The starting design was a 65-residue minibinder modelled against a DUF892 family protein from Micrococcaceae. All structures were predicted, and every verdict on binding was computed from them rather than measured.

Target sequence: MPHNTIDQMTLHRYLGEHLLGSESGLNHFKAAHHTWAGTAYADRFESLHRQVKDDQADLKRIMDRLGCRQRPLARLLAPVAKLAGHANPFNPLRMRKLAAAQVQLDVLTGLLNAKLRMWQTLLLMLPHDPRLDQALLQDLSHRAESQISQLKALSDETWPERFAPQEHENQEERRR

Starting design: DDDDDEIYLAQVRFFLRMAVNNLEEVKKSGDPNSDESKQLLSQAIALLTVAVIMLDDFIEAKKKQ

Folding the sequences together gives this model.
């Protein structure tokens, strides 16, 4: 017989906060895809956005199996649309690629690490809640680690573009 | 609108809470100069930066109402 020793109110609040944070994460990954659109990196940022979206869907399924009540407010979609309409702090920052791109990549990495910690926390709860799926949580953990590695690679590869805007000015000077 | 404001501020709170979690991990390690601690600190600063930007935008939007 299942024996649940985990504080359900705390667990549901924890997962609910991560679900809410995942909406912000999707918005930030979408902004990153926009930042790098038209570059060689565009498809890789889009792939990360879709992977994070798939992870959110799995989180929702896990929460449903745990009996977590999600807030009835438009499934969090309306606040995301309103946020995008009210303030877009990254539209003006596109003109200053160096600073915006550094902050953007660090935020995305921090969000992915927070997600990885959530999966690992759920893995620690496996002996206490039979509704948790070990294979799914291990897969989600591996997917998060892969996403972090992919972001690291993108950060390393975009370094010259983030720190070398003067290359175009040097070319203009040579053409005198 | 009150519900939208609550959702928006909860997202700000999430960024703040994740930054605090990172700082707590650095504190637990006892070694703020390790490579792991430096990553946690850098990520915490980024999370705080976004939280401040979002909060500033919220405050400015409320002044116009």
């Amino acid at each position: 017989m299942p024996h649940n020793t985990i504080d359900q109110m705390t667990l549901h609040r924890y997962l609910g906060e991560h679900l809410l944070g995942s909406e912000s994460g999707l918005n930030h990954f979408k902004a990153a895809h926009h930042t790098w659109a038209g570059t060689a990196y565009a498809d890789r940022f889009e792939s990360l956005h879709r992977q994070v979206k798939d992870d959110q869907a799995d989180l929702k399924r896990i929460m449903d199996r745990l009996g977590c009540r999600q807030r009835p407010l438009a499934r969090l979609l309306a606040p995301v649309a309103k946020l995008a309409g009210h303030a877009n702090p990254f539209n003006p920052l596109r003109m200053r690629k160096l600073a915006a791109a550094q902050v953007q990549l660090d935020v995305l990495t921090g969000l992915l690490n927070a997600k990885l910690r959530m999966w690992q926390t759920l893995l620690l709860m496996l002996p206490h809640d039979p509704r948790l799926d070990q294979a799914l949580l291990q897969d989600l953990s591996h997917r998060a680690e892969s996403q972090i590695s992919q972001l690291k690679a993108l950060s390393d590869e975009t370094w010259p573009e983030r720190f070398a805007p003067q290359e175009h000015e040097n070319q203009e000077e040579r053409r005198r | 609108d009150d519900d939208d404001d609550e959702i928006y501020l909860a997202q700000v709170r999430f960024f703040l809470r994740m930054a605090v979690n990172n700082l707590e991990e650095v504190k637990k390690s006892g070694d703020p100069n390790s490579d792991e601690s430096k990553q946690l600190l850098s990520q915490a600063i980024a999370l705080l930066t976004v939280a401040v930007i979002m909060l500033d935008d919220f405050i400015e939007a409320k002044k116009k109402q």

The binder met the target with two helices. On helix 1, Phe14, Phe15 and Met18 covered a patch that included target His18, Gly21, Leu111 and Ala114, while binder Asp4, Arg17 and Glu25 formed salt bridges with target Lys82, Glu17 and Arg117, respectively. On helix 2, Ala46, Leu47 and Val50 lay across target Asp106, Val107 and Leu111, and Gln43 hydrogen-bonded to target Asn113.

## Trial 1: F14Y, A46V, D57E

Before these swaps, binder Phe14 rested on target Glu17, His18 and Gly21, Ala46 on target Asp106 and Val107, and Asp57 on target Ala87. The modelled interface deteriorated. The variant could not be placed reliably; added bulk at position 14 or 46 may have crowded the interface, but no swap was isolated.

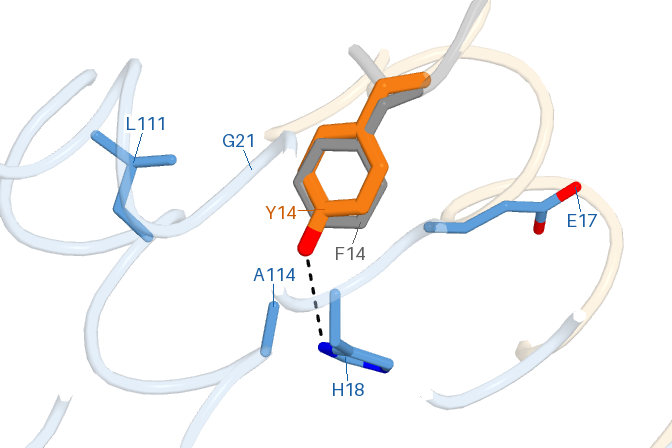
Binder swap F14Y with target Glu17, His18 and Gly21, showing the old side chain in gray, the new one in orange and target residues in blue. In every panel, a dashed line is a polar contact in that particular model; some don't hold up in repeat predictions, and the text doesn't count them.

## Trial 2: I7K, A10D, F14V

On helix 1, Ile7 had touched target Leu76 and Pro79, Ala10 had grazed target Leu20, and Phe14 had covered the patch around target His18. The combination was predicted to be deleterious. No dependable binding mode emerged. Charges beside nonpolar residues and loss of the aromatic ring were both plausible causes.

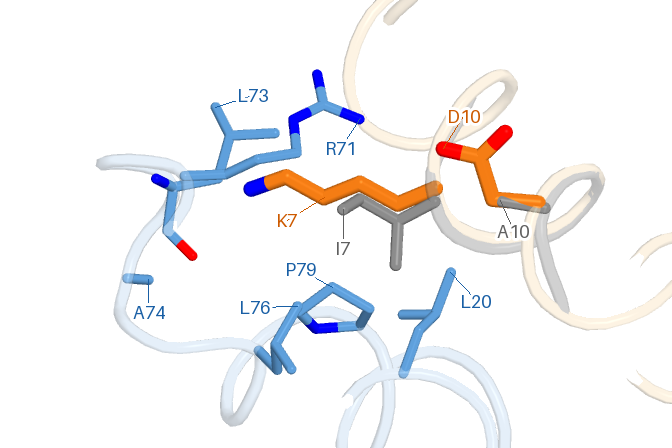
I7K and A10D, overlaid on the earlier design's pose, with target Leu20, Leu76 and Pro79.

## Trial 3: D3N

This swap removed the charge from binder Asp3, a helix 1 residue with no lasting target contact. The modelled interface deteriorated, and the binder's position was uncertain. The contacts did not explain this result.

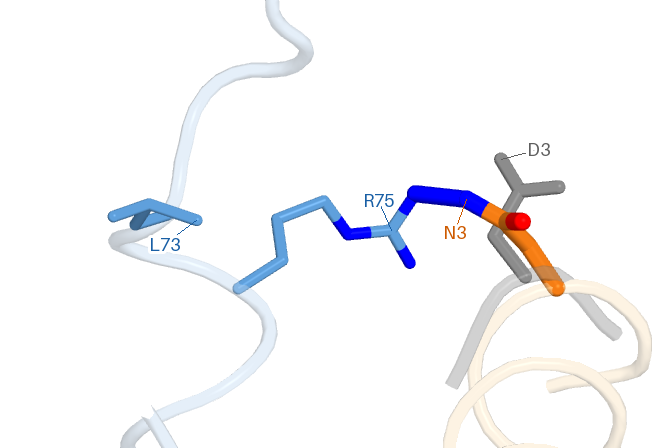
D3N with target Leu73 and Arg75.

## Trial 4: Y8R, K28A, D57A

Binder Tyr8 on helix 1 had leaned on target Leu83, and Asp57 on helix 2 on target Ala87, whereas binder Lys28 had no regular partner. Together the swaps were predicted to be deleterious. With no trustworthy pose, the loss of those contacts remained only a possible reason.

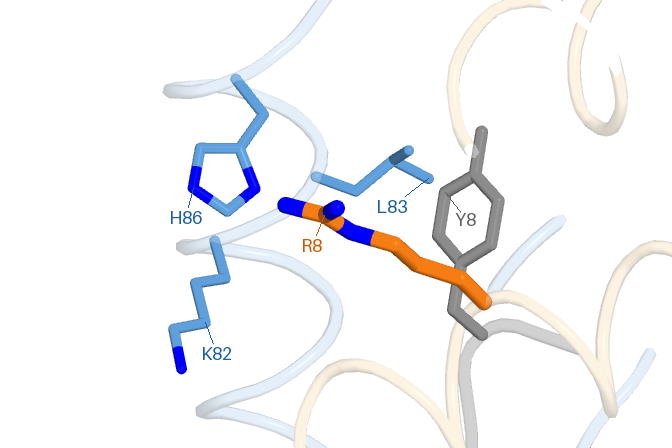
Y8R, overlaid on the earlier design's pose, with target Lys82, Leu83 and His86.

## Trial 5: A10V

Valine replaced binder Ala10, which had just brushed target Leu20 from helix 1. The modelled interface deteriorated, leaving the starting design as the running best. The new contacts were unresolved, but valine is bulkier than alanine and less suited to a helix, and either property may have mattered.

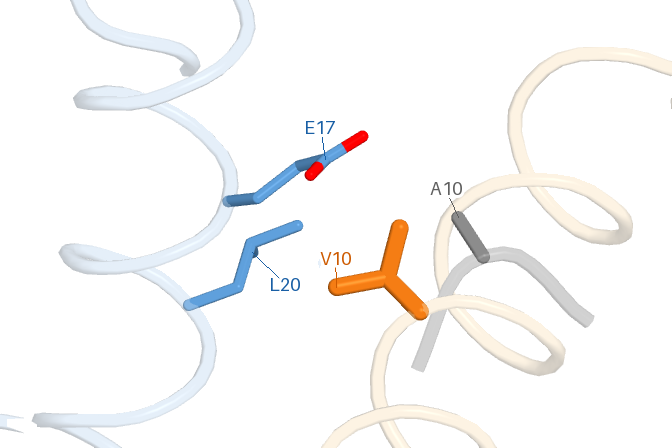
A10V with target Glu17 and Leu20.

## Trial 6: S42R

Arginine replaced Ser42 on binder helix 2, where the short serine had scarcely reached target Asp106. The modelled interface improved greatly, and this variant became the running best.

Arg42 lay against target Asp106, suggesting that a long, positively charged side chain suited this acidic spot. Elsewhere, binder Ile7 lost contact with target Pro79 and binder Phe15 with target His28, losses that were apparently outweighed.

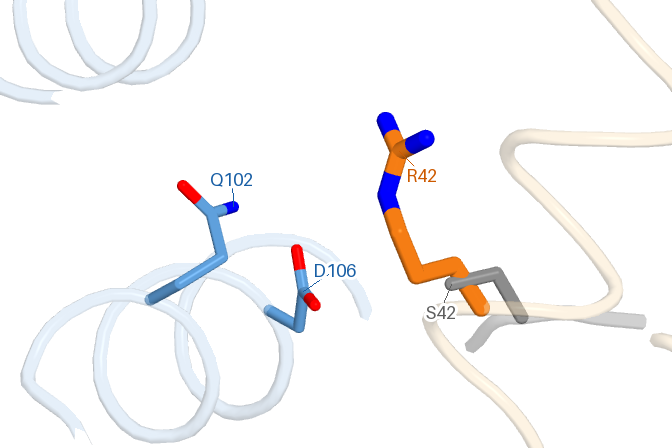
S42R with target Gln102 and Asp106.

## Trial 7: R13H, E25T, R42H

In the running best, binder Arg13 lightly touched target Glu17, Glu25 formed a salt bridge with target Arg117, and Arg42 met target Asp106. Replacing all three was predicted to be strongly deleterious. The complex had no well-defined arrangement. Threonine is uncharged and histidine mostly so at neutral pH, so lost charge pairing was a likely cause, although the share of each swap was unknown.

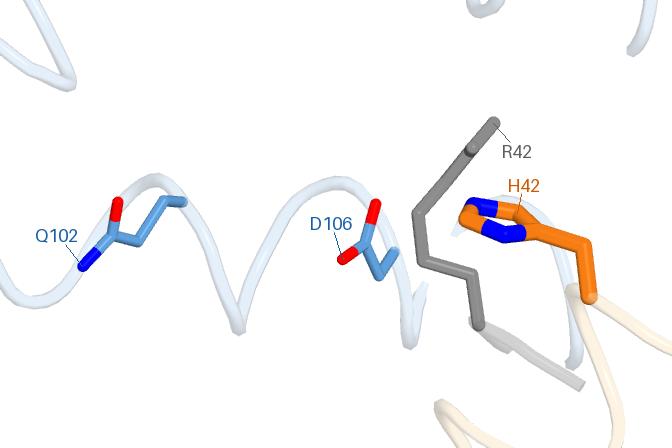
R42H with target Gln102 and Asp106.

## Trial 8: M54L

Leucine took the place of Met54, which had made no consistent target contact from binder helix 2. The swap was predicted to be deleterious.

Leu54 likewise found no partner. Binder Gln43 regained its hydrogen bond to target Asn113, but binder Leu47 lost contact with target Leu111. The effect therefore seemed indirect, perhaps a shift of helix 2 that cost hydrophobic packing.

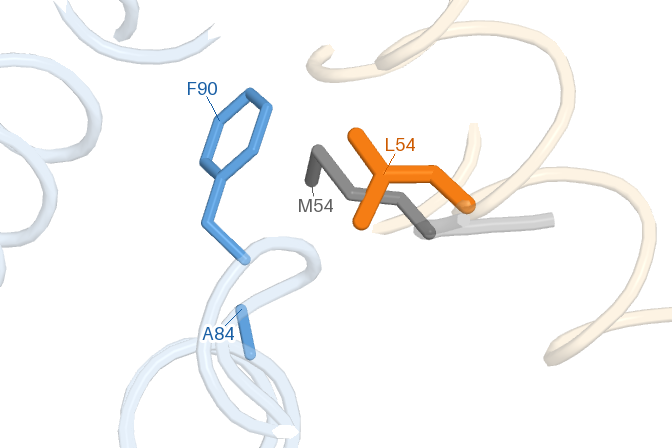
M54L with target Ala84 and Phe90.

## Trial 9: A10Q, R13K, Q65W

Binder Ala10 and Arg13 had made glancing contact with target Leu20 and Glu17, respectively, and the binder's terminal Gln65 had no stable contact. The modelled interface deteriorated sharply, with no reliable placement. As in trial 5, a larger residue at position 10 may have fitted poorly, although the other swaps could also have been responsible.

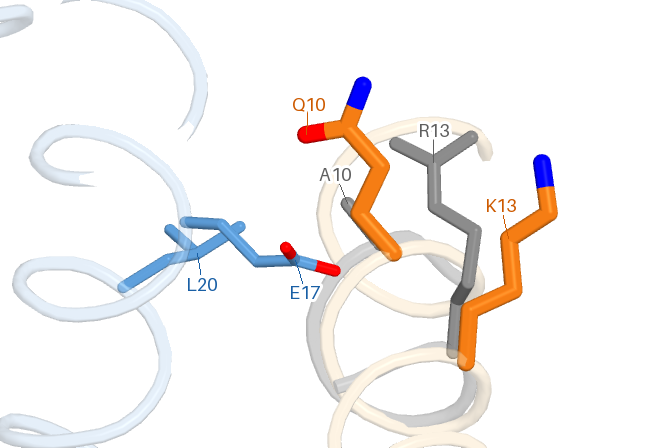
A10Q and R13K with target Glu17 and Leu20.

## Trial 10: Y8R

Here arginine replaced binder Tyr8 as a lone swap, in a running best where the tyrosine had no persistent target contact. It was predicted to be highly deleterious. The pose was uncertain, and no lost tyrosine contact could account for the result. Repulsion from basic target residues such as Lys82 was one possibility.

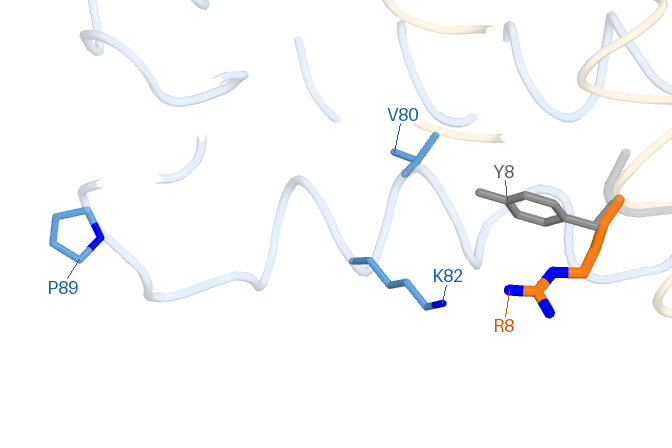
Y8R with target Val80, Lys82 and Pro89.

## Trial 11: M18V

Binder Met18, which had rested on target Ala114 from helix 1, was shortened to valine. The swap was predicted to be beneficial and joined S42R in the running best.

Val18 kept the contact with target Ala114, while binder Phe15 gained one with target Val107 and binder Ala46 one with target Val103. The compact side chain may have let both helices settle more closely onto this nonpolar surface.

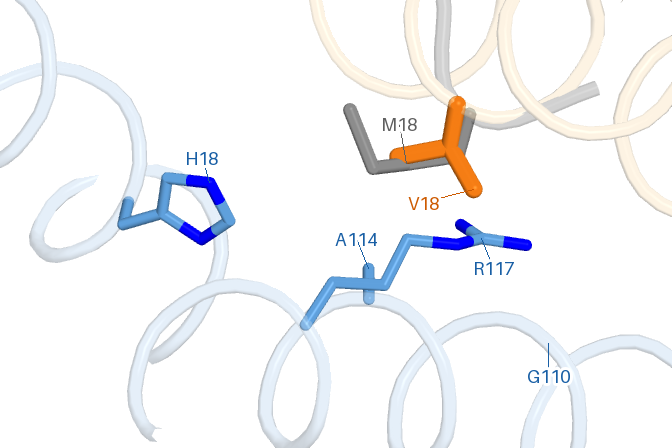
M18V with target His18, Gly110, Ala114 and Arg117.

## Trial 12: F14K, V18L, V50D

Binder Phe14 had lain against target Glu17, His18, Gly21 and Leu111, Val18 against target Ala114, and Val50 against target Val107. A large deterioration of the modelled interface followed these swaps. No credible pose was found. Burying charges at positions 14 and 50 was probably costly, because charged groups must shed water to enter a nonpolar site; the effect of V18L could not be separated.

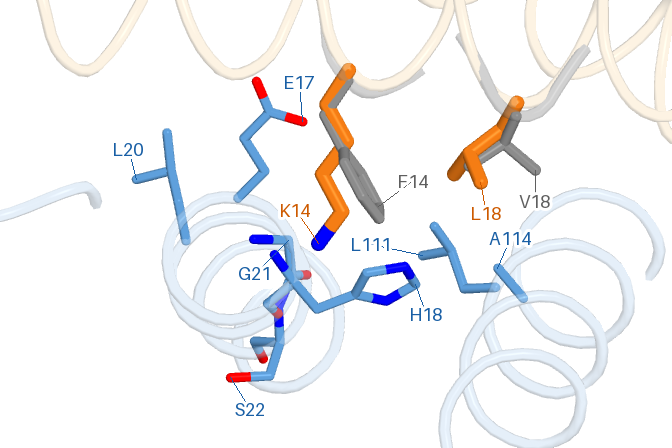
F14K and V18L, overlaid on the earlier design's pose, with target Glu17, His18, Gly21, Leu111 and Ala114.

## Trial 13: A46L

Leucine replaced Ala46 on binder helix 2, where the alanine had nestled against target Val103 and Asp106. This swap alone was predicted to be strongly deleterious. Although the new contacts could not be determined, the simplest reading was that leucine did not fit where the helices approached closely. Trial 1, which included valine here, was consistent with that view.

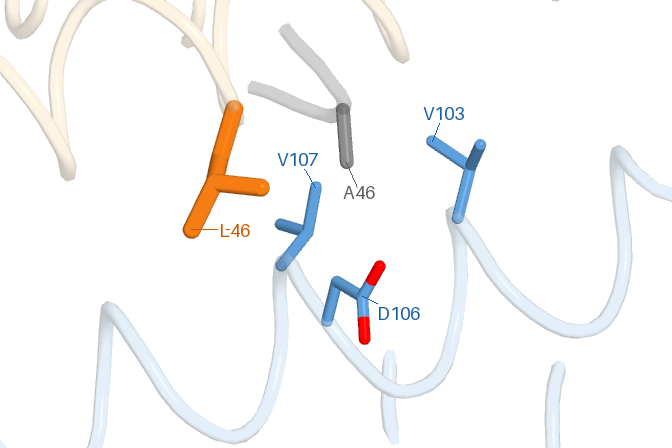
A46L with target Val103, Asp106 and Val107.

## Trial 14: D4E

Binder Asp4, which by then only skimmed target Ala74 from the start of helix 1, was lengthened to glutamate. The swap was predicted to be neutral and was not carried forward. Glu4 made no sustained contact, so keeping the charge at this peripheral site probably changed little.

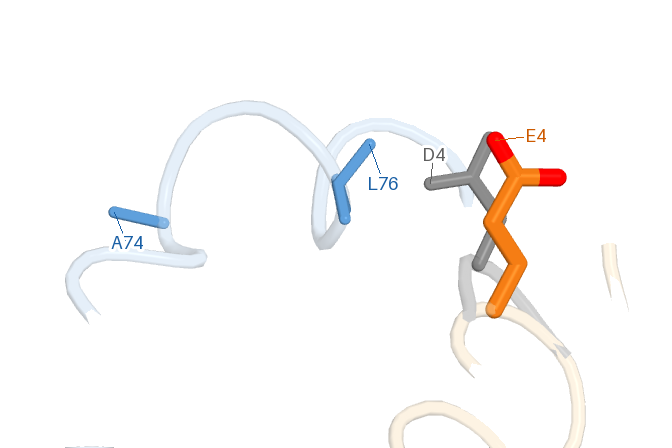
D4E with target Ala74 and Leu76.

## Trial 15: E6K, E25S, R42K

Binder Glu6 had marginal contact with target Arg71, Glu25 was paired with target Arg117, and Arg42 sat against target Asp106. With the three swaps, the modelled interface deteriorated severely.

The binder could not be positioned with confidence. Reversing a charge near target Arg71 and removing a salt bridge were both plausible causes. Lysine kept the positive charge at position 42 but lacked arginine's broad hydrogen-bonding group; whether that mattered was not isolated.

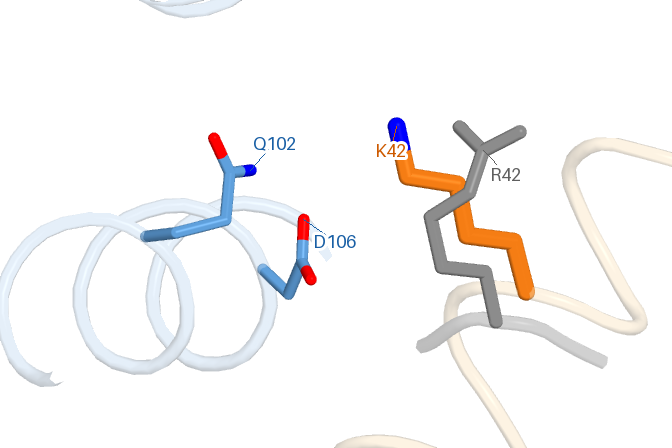
R42K with target Gln102 and Asp106.

## Trial 16: Q43V

Valine replaced Gln43 on binder helix 2, which had touched target Thr109 and Gly110 and hydrogen-bonded to target Asn113. The modelled interface deteriorated markedly.

Val43 retained only the contact with target Thr109. Binder Ala46 also parted from target Val103, and binder Leu47 from target Leu111. Glutamine's reach and amide group probably helped hold helix 2 in a position that supported this neighbouring packing.

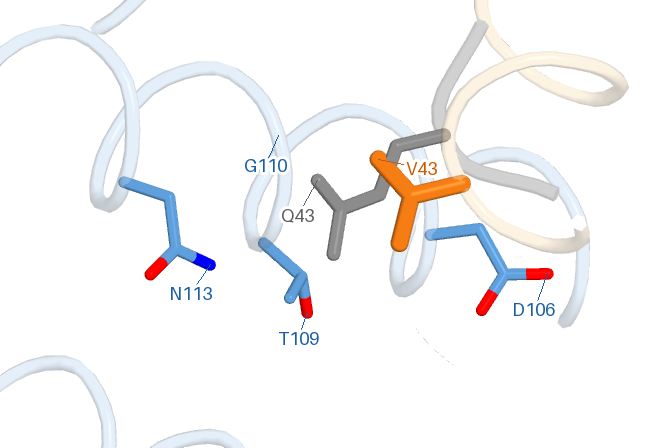
Q43V with target Thr109, Gly110 and Asn113.

## Trial 17: I7A, Y8R, L23V

On binder helix 1, Ile7 had faint contacts with target Leu20, Leu73, Ala74 and Leu76, Tyr8 now rested on target Pro79, and Leu23 had no steady partner. The modelled interface improved, and all three swaps entered the running best.

Ala7 remained in light contact, while Arg8 lay along target Leu76 and Leu77, despite the like charge of nearby target Arg75. Binder Gln11 left target Leu20 for target Ser24 and Leu77, hydrogen-bonding to the latter's backbone, and binder Phe15 lost contact with target Ser24.

Y8R had been predicted to be deleterious alone in trial 10 and in combination in trial 4, so its effect seemed to depend on context. The smaller Ala7, or the earlier M18V, may have allowed a new fit against the target loop, but no single swap could be credited.

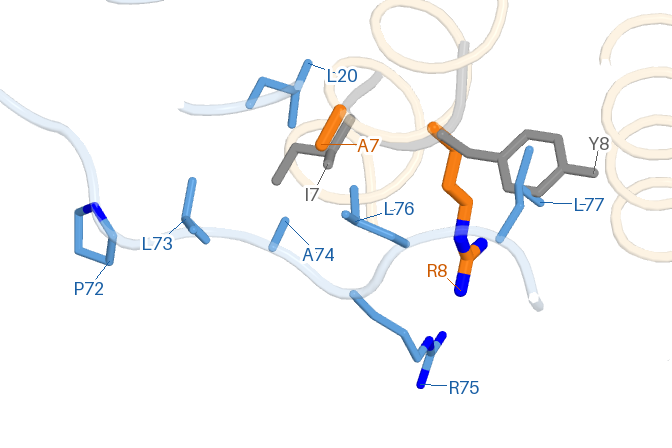
Y8R and I7A with target Leu20, Ala74, Arg75, Leu76 and Leu77.

## The final design and what the predictions favored

The best design overall carried I7A, Y8R, M18V, L23V and S42R. Its interface was modelled with confidence and was greatly improved over the start.

Final design: DDDDDEARLAQVRFFLRVAVNNVEEVKKSGDPNSDESKQLLRQAIALLTVAVIMLDDFIEAKKKQ

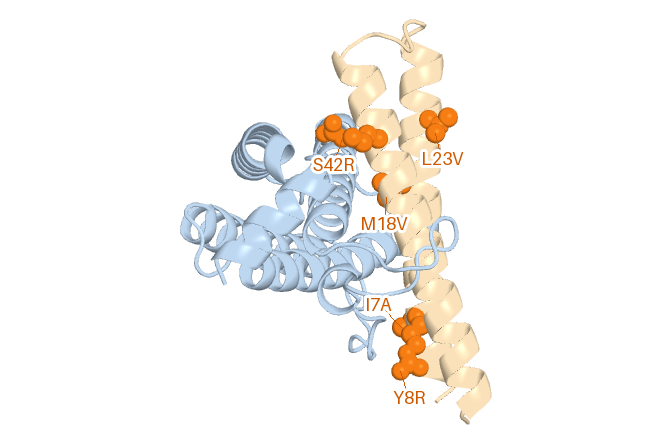
The whole final complex, with the target in pale blue, the binder in pale orange and side chains that differ from the start as orange spheres.

The predictions favored a close-fitting nonpolar core. Binder Phe14 and Phe15 supplied aromatic rings over target His18, Gly21, His28 and Leu111, while binder Leu47 and Val50 covered target Val107 and its surroundings. Small side chains were preferred alongside them: valine at binder position 18 against target Ala114, and alanine at position 46 against target Val103 and Asp106. Alanine also fared best at binder position 10.

Around that core, the predictions favored long polar side chains matched to the target. Single swaps supported arginine at binder position 42, which formed a salt bridge with target Asp106 in the final model, and glutamine at 43, which hydrogen-bonded to target Asn113. The final model also paired binder Arg17 with target Glu17, binder Asn22 and Glu25 with target Arg117, and binder Asp3 and Glu6 with target Arg71, although of these only Asp3 was tested alone. Binder Arg8 and Gln11 engaged the target loop at Leu76 and Leu77.

The predictions argued against extra bulk at binder positions 10 and 46, valine at 43, leucine at 54, and arginine at 8 without accompanying changes. On evidence mostly from combined swaps, they also argued against placing charges in the nonpolar core and against removing or reversing the complementary charges around it.